Interviewer: The target is a bacterial DUF2283 domain-containing protein: MKVHFDEKLDALYFHLDDSKIVESEEIQPGIIFDFNDQNQVVGIEIIQVRTRIPHANFKKIELEVS

The starting antibody Fv, numbered sequentially along each chain, is: VH: QVQLVESGGGLVQPGGSLRLSCAASGFTFSKKIMSWVRQAPGKGLEWVSAILGISGAAYYADSVKGRFTISRDNSKNTLYLQMNSLRAEDTAVYYCARDLILSILSPDFDVWGQGTLVTVSS VL: QSALTQPASVSGSPGQSITISCTGTSSNIGAGDFVSWYQQHPGKAPKLMIYGVNDRPSGVSNRFSGSKSGNTASLTISGLQAGDEADYYCSSGTLGGSLAVFGTGTKVEIK

This is the structural model for those sequences.
Amino acid sequence: MKVHFDEKLDALYFHLDDSKIVESEEIQPGIIFDFNDQNQVVGIEIIQVRTRIPHANFKKIELEVS
Amino acid sequence: QVQLVESGGGLVQPGGSLRLSCAASGFTFSKKIMSWVRQAPGKGLEWVSAILGISGAAYYADSVKGRFTISRDNSKNTLYLQMNSLRAEDTAVYYCARDLILSILSPDFDVWGQGTLVTVSS
Amino acid sequence: QSALTQPASVSGSPGQSITISCTGTSSNIGAGDFVSWYQQHPGKAPKLMIYGVNDRPSGVSNRFSGSKSGNTASLTISGLQAGDEADYYCSSGTLGGSLAVFGTGTKVEIK
């Protein structure tokens, strides 16, 4: 899983799976799901990130596994 | 059946303004990222601007930022490009394009219009 | 933002295979699988032939294939036909989420 943040475009991308993207949909304003040919979500794109998370620190991302 | 048709091109003086339109049919226009891509005579392709369907968030190439405004009217299935402060280097065929993958990180334009010519000359 | 580098022209005989190179940097072609290829006949709009390095849209012949190694992507046209004579452009997204960049274009000539 890869996480990408573009500071210039204020966009965040989660790459969840390497399977081919065949369709994408904006499911809510500024939130985009990328789908493979089995209609599974393989990517998530979020724009206008600073509006949504005004104090987020993109230099530190923690993943907790229970 | 999927179709994009541009209109509004023409001859304009430097410093002038022009508004391009792109009529879309055969797909759910409001769900797709739409772009303008231009091609100067005898030159290659240059991406100009993009706009998201629901949010309406807009993105611009540095060469046109502050002078061009992309917009859309989802109720009319129409994409627009307002071009102000035109310069000779803006002379090009302007294409309306649909992004196959709704992603600003990997634009892949699967549907194109036939283009409309904009000429900026004295 | 610099255009991706392509040869100005490539030529081949009918039935031959040809390859068009597209060279960028580690921040675009080298960053991921963001490569697309477009075919453009004179006076016509571009047509998407390859996306995601080697994926073909519906209706595109399997004579067209793509590959990538390092910062260089390639389009291969096998079984070259007269209708393949056109200009070809690569494009790439970037890892930094920057704008798409197009290549300089390659004219394919059938001799």

Where do they meet?

Designer: Mostly along target strands, where acidic E25, E26 and E45 lie among nonpolar residues such as I32 and I47. Heavy-chain CDR-H2 and CDR-H3 supply most contacts. All structures and binding effects here are computed, not measured.

Interviewer: Describe how the variant with heavy-chain I54D/L102Y and light-chain G97R binds compared with the start.

Designer: More weakly, by prediction. Heavy-chain I54 and L102 both pack against target E26, and light-chain G97 makes a backbone hydrogen bond to target D6. Aspartate might repel E26, but the variant's placement is too uncertain to tell.

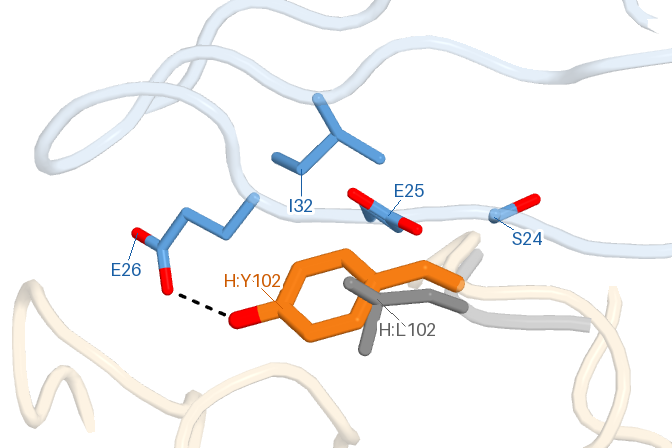
Heavy-chain L102Y near target S24, E25, E26 and I32, with the old side chain gray, the new orange and the target blue. Dashes in these pictures mark polar contacts in a single prediction; the text counts only contacts that most of the models share.

Interviewer: How is binding affected by heavy-chain L52Q/Y59K?

Designer: Very negatively, in the model. In CDR-H2, L52 rests against target E26 and I47, and Y59 against target L9. Lysine may cover that leucine poorly, though no reliable pose emerges.

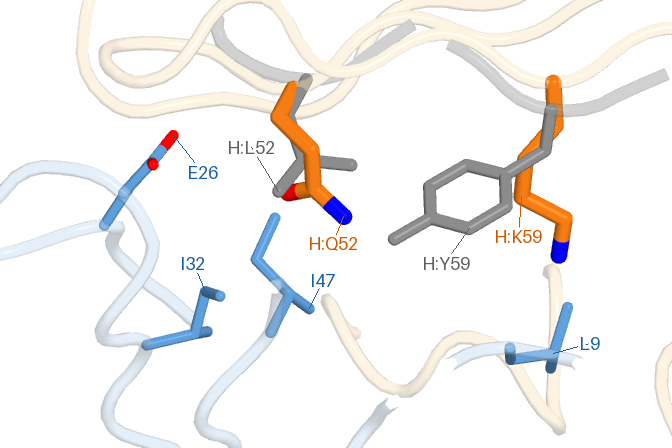
Heavy-chain L52Q/Y59K beside target L9, E26, I32 and I47.

Interviewer: Does heavy-chain A57S/Y59V bind less well?

Designer: Yes, less well, as predicted. A57 only grazes target I47 and Q48, while valine removes the ring that meets target L9. Lost packing is plausible, but the new contacts are uncertain.

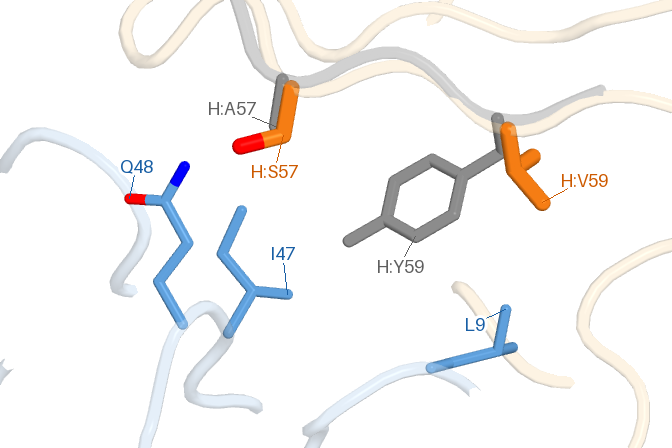
Heavy-chain A57S/Y59V laid onto the earlier pose, near target L9, I47 and Q48.

Interviewer: Describe binding for heavy-chain L52Q with light-chain L95I/S98T.

Designer: It is predicted to be weaker. In CDR-L3, L95 touches target H4, while S98 has no consistent partner. Without a dependable pose or a single-mutation variant, I can't assign blame.

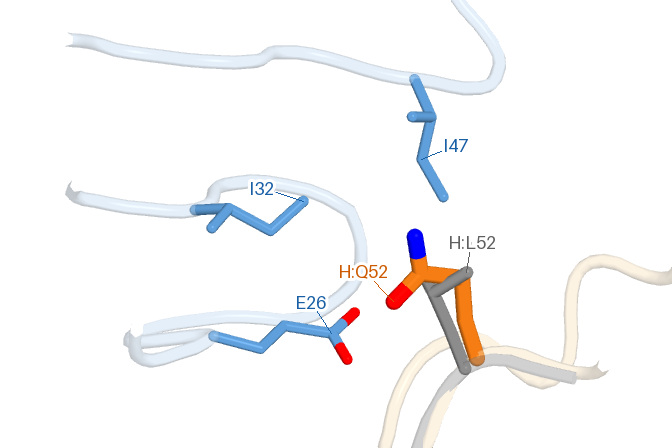
Heavy-chain L52Q near target E26, I32 and I47.

Interviewer: What does heavy-chain L52S/S103K do to binding?

Designer: It improves predicted binding and becomes the baseline. The small serine only brushes target E26 and I47. In CDR-H3, position 103 trades a hydrogen bond to target E45 for packing on target I21. Heavy-chain A57, I104 and L105 gain packing on target Q48, Y13 and L9 respectively, while L102 loses some. Perhaps the loops settle differently, and lysine's charge may suit the acidic surroundings.

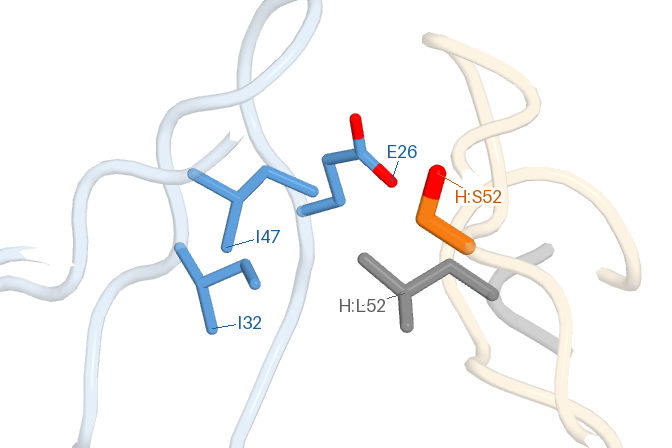
Heavy-chain L52S beside target E26, I32 and I47.

Interviewer: Does heavy-chain I54L/I104K bind less well than that baseline?

Designer: No, it is expected to bind better, and both mutations stay. L54 keeps isoleucine's contacts with target E26, Q28 and P29. K104 still packs on target H4 and Y13 and adds a backbone hydrogen bond to target E45. Heavy-chain L100 and L102 also gain packing on target E23 and S24, so the benefit may be spread out.

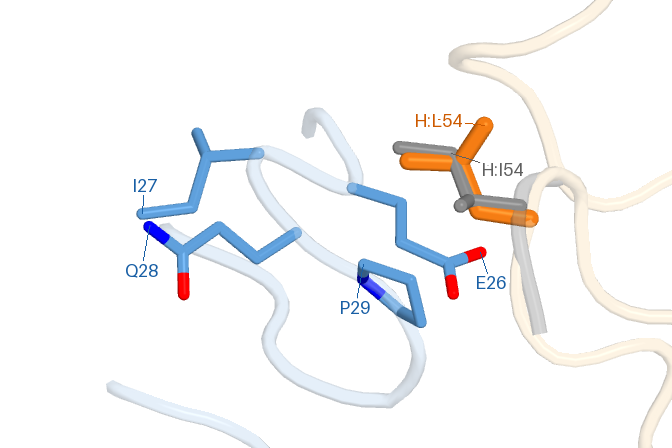
Heavy-chain I54L against target E26, I27, Q28 and P29.

Interviewer: Describe how heavy-chain I101T/K104L compares.

Designer: Its modelled binding is much weaker. T101 keeps target I21 but loses V22. L104 keeps the bond to target E45 but leaves H4 and Y13, and heavy-chain L100 and L105 lose packing too. Lysine's reach or charge may help seat this loop.

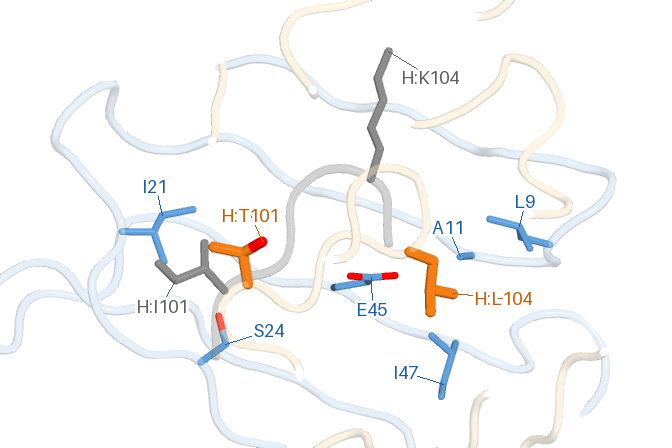
Heavy-chain I101T/K104L, with the old binder laid onto the new pose, near target L9, A11, I21, S24, E45 and I47.

Interviewer: How is binding affected by heavy-chain L54H with light-chain S98F?

Designer: The prediction falls sharply. Histidine keeps leucine's partners, and light-chain 98 still has no lasting contact. Elsewhere, contacts with target Q48, S24 and K20 disappear, while one with E45 appears. Contacts at the mutated positions don't explain the drop.

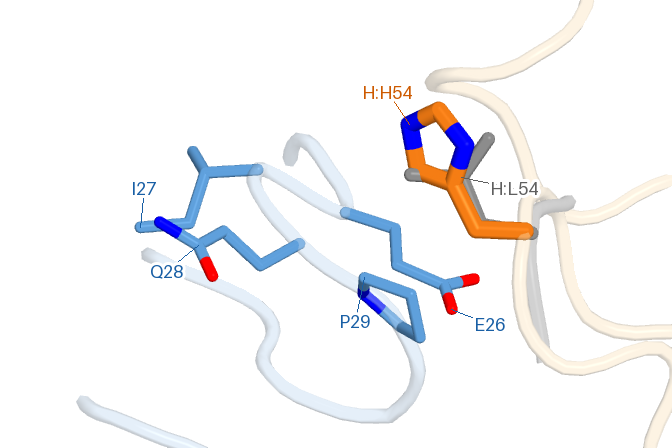
Heavy-chain L54H beside target E26, I27, Q28 and P29.

Interviewer: Does heavy-chain I101H/L102T bind less well?

Designer: Yes, by prediction. The two positions roughly exchange roles: H101 takes over target S24 and I32 and hydrogen-bonds to E45, while T102 moves to target I21. The new bond apparently doesn't make up for displacing two hydrophobic side chains.

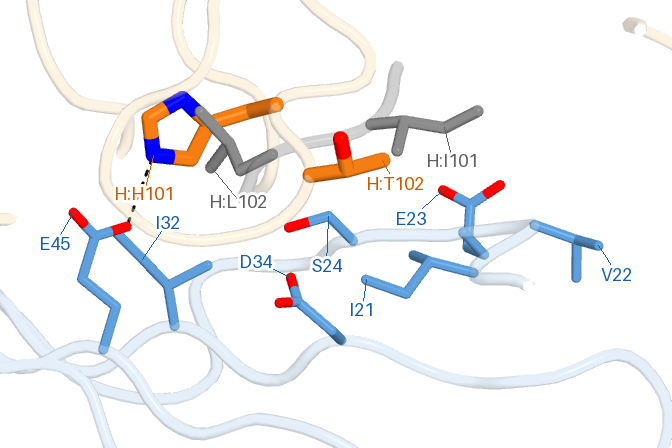
Heavy-chain I101H/L102T near target I21, V22, S24, I32 and E45.

Interviewer: Describe binding for heavy-chain K31Y/Y59W.

Designer: Weaker than the baseline's, in the model. W59 keeps target L9, adding a hydrogen bond to its backbone and packing on target I47. In CDR-H1, Y31 retains the packing and backbone pairing but cannot form lysine's salt bridge with target E25. That loss may outweigh the gains.

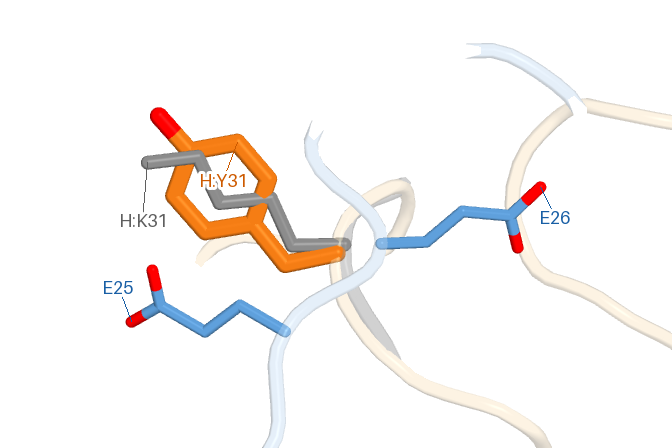
Heavy-chain K31Y beside target E25 and E26.

Interviewer: What happens with heavy-chain S55A/D99S and light-chain S98P?

Designer: Predicted binding improves, giving a new baseline. A55 keeps the backbone bond to target E26 and packing on P29, but drops a hydrogen bond to Q48. The other two positions have no persistent contact before or after, and light-chain contacts with target K20 are lost. The contacts don't explain the gain, though removing aspartate near an acidic surface or stiffening CDR-L3 with proline could help.

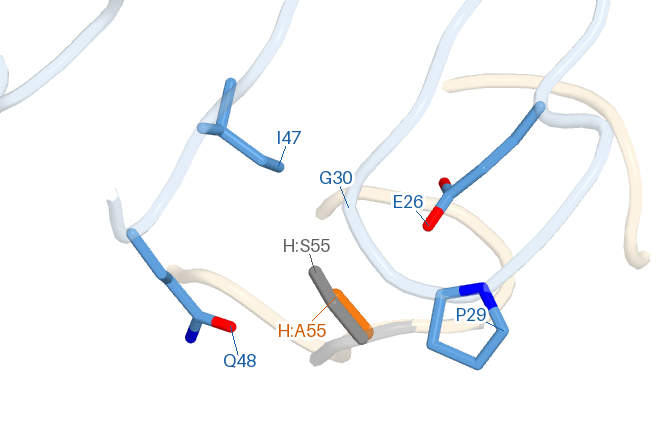
Heavy-chain S55A near target E26, P29, G30, I47 and Q48.

Interviewer: Does heavy-chain L54F with light-chain L99T bind less well?

Designer: Yes, far less well, as computed. F54 adds target I27, and light-chain D55 gains a salt bridge with target K20. But T99 gives up leucine's packing on target L9, and CDR-H3 loses packing on target E23 and I32. Those losses probably dominate.

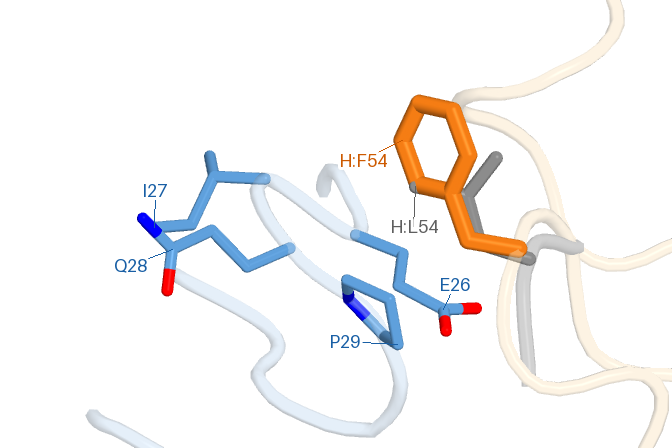
Heavy-chain L54F against target E26, I27, Q28 and P29.

Interviewer: Describe how heavy-chain G53L/I101R binds.

Designer: Far more weakly, by prediction, with no trustworthy pose. G53 bonds through its backbone to target E26, and I101 lies on target I21 and V22. Either larger side chain might crowd these close contacts.

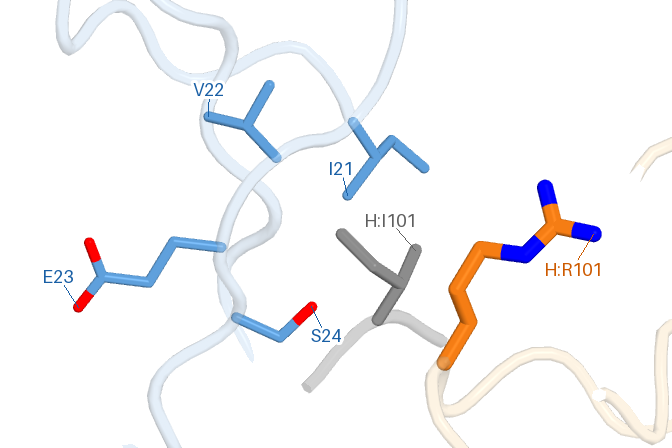
Heavy-chain I101R near target I21, V22, E23 and S24.

Interviewer: How does heavy-chain K31Y/L102R affect binding?

Designer: Very negatively, in the prediction. Y31 again forfeits the salt bridge with target E25. R102 forms one with target E45 and keeps I32, but loses packing on S24, and heavy-chain K104 loses its backbone bond to target E45. Arginine may be competing for that glutamate.

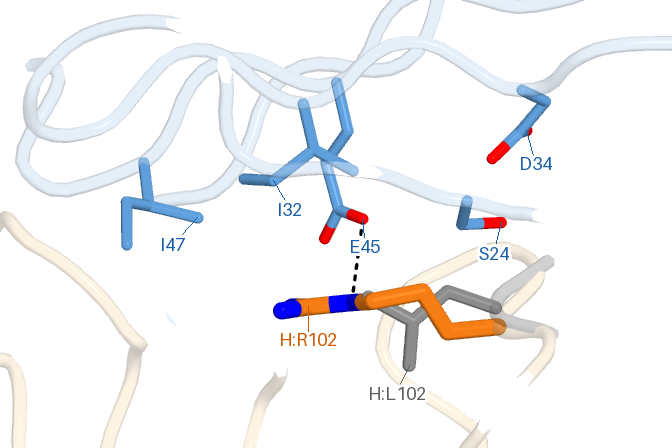
Heavy-chain L102R near target S24, I32, D34, E45 and I47.

Interviewer: Does heavy-chain I33L/I101T bind less well?

Designer: No, it is predicted to bind better, and both mutations are kept. Position 33 in CDR-H1 stays without a regular target partner. T101 holds target I21 and V22 and adds E23, where a small polar side chain may fit well. This makes K104L the likelier culprit in the earlier I101T variant, although the backgrounds differ.

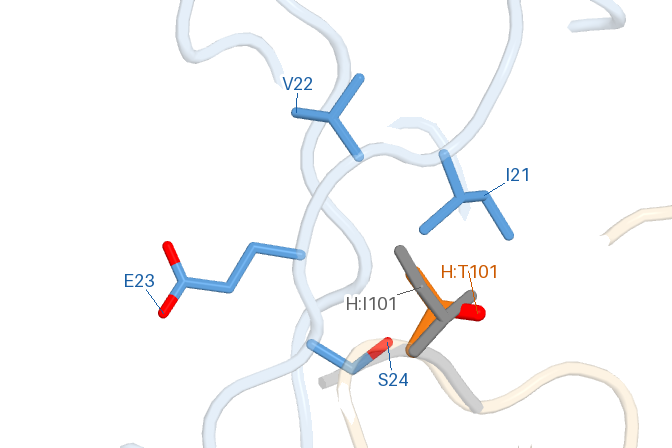
Heavy-chain I101T against target I21, V22, E23 and S24.

Interviewer: Which design is best overall?

Designer: That one, carrying heavy-chain I33L/L52S/I54L/S55A/D99S/I101T/S103K/I104K and light-chain S98P. It has a confidently modelled interface and far better predicted binding than the start: VH: QVQLVESGGGLVQPGGSLRLSCAASGFTFSKKLMSWVRQAPGKGLEWVSAISGLAGAAYYADSVKGRFTISRDNSKNTLYLQMNSLRAEDTAVYYCARSLTLKKLSPDFDVWGQGTLVTVSS VL: QSALTQPASVSGSPGQSITISCTGTSSNIGAGDFVSWYQQHPGKAPKLMIYGVNDRPSGVSNRFSGSKSGNTASLTISGLQAGDEADYYCSSGTLGGPLAVFGTGTKVEIK

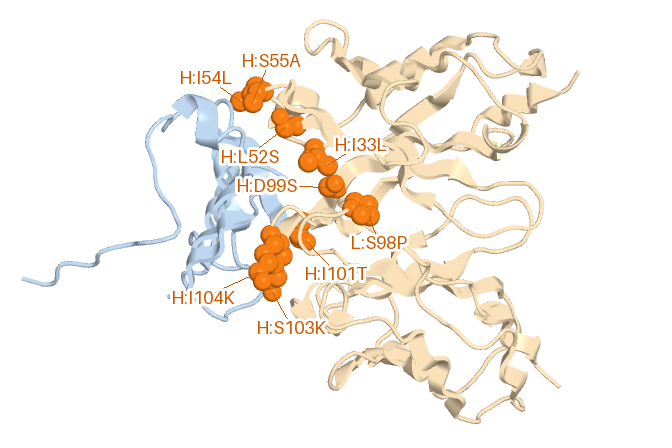
The final complex, target pale blue and binder pale orange, with side chains that differ from the start as orange spheres.

Interviewer: What does this target want from a binder?

Designer: The predictions favor backbone hydrogen bonds to target S24, E26 and E45, supported by lysines: heavy-chain K31 and K32 pair with target E25 and E23, while K103 packs on target I21 and K104 on H4 and Y13. They favor small residues at heavy-chain 52, 53 and 55, threonine at 101, and leucines at 54 and 102 against target P29 and I32. Target L9 is best kept covered by heavy-chain Y59 and L105 and light-chain L99.

Mutations always come in groups here, so individual preferences are inferences. Still, the predictions argue against losing heavy-chain K31 or K104, putting rings or acid at heavy-chain 54, or adding contacts at the expense of CDR-H3's existing fit.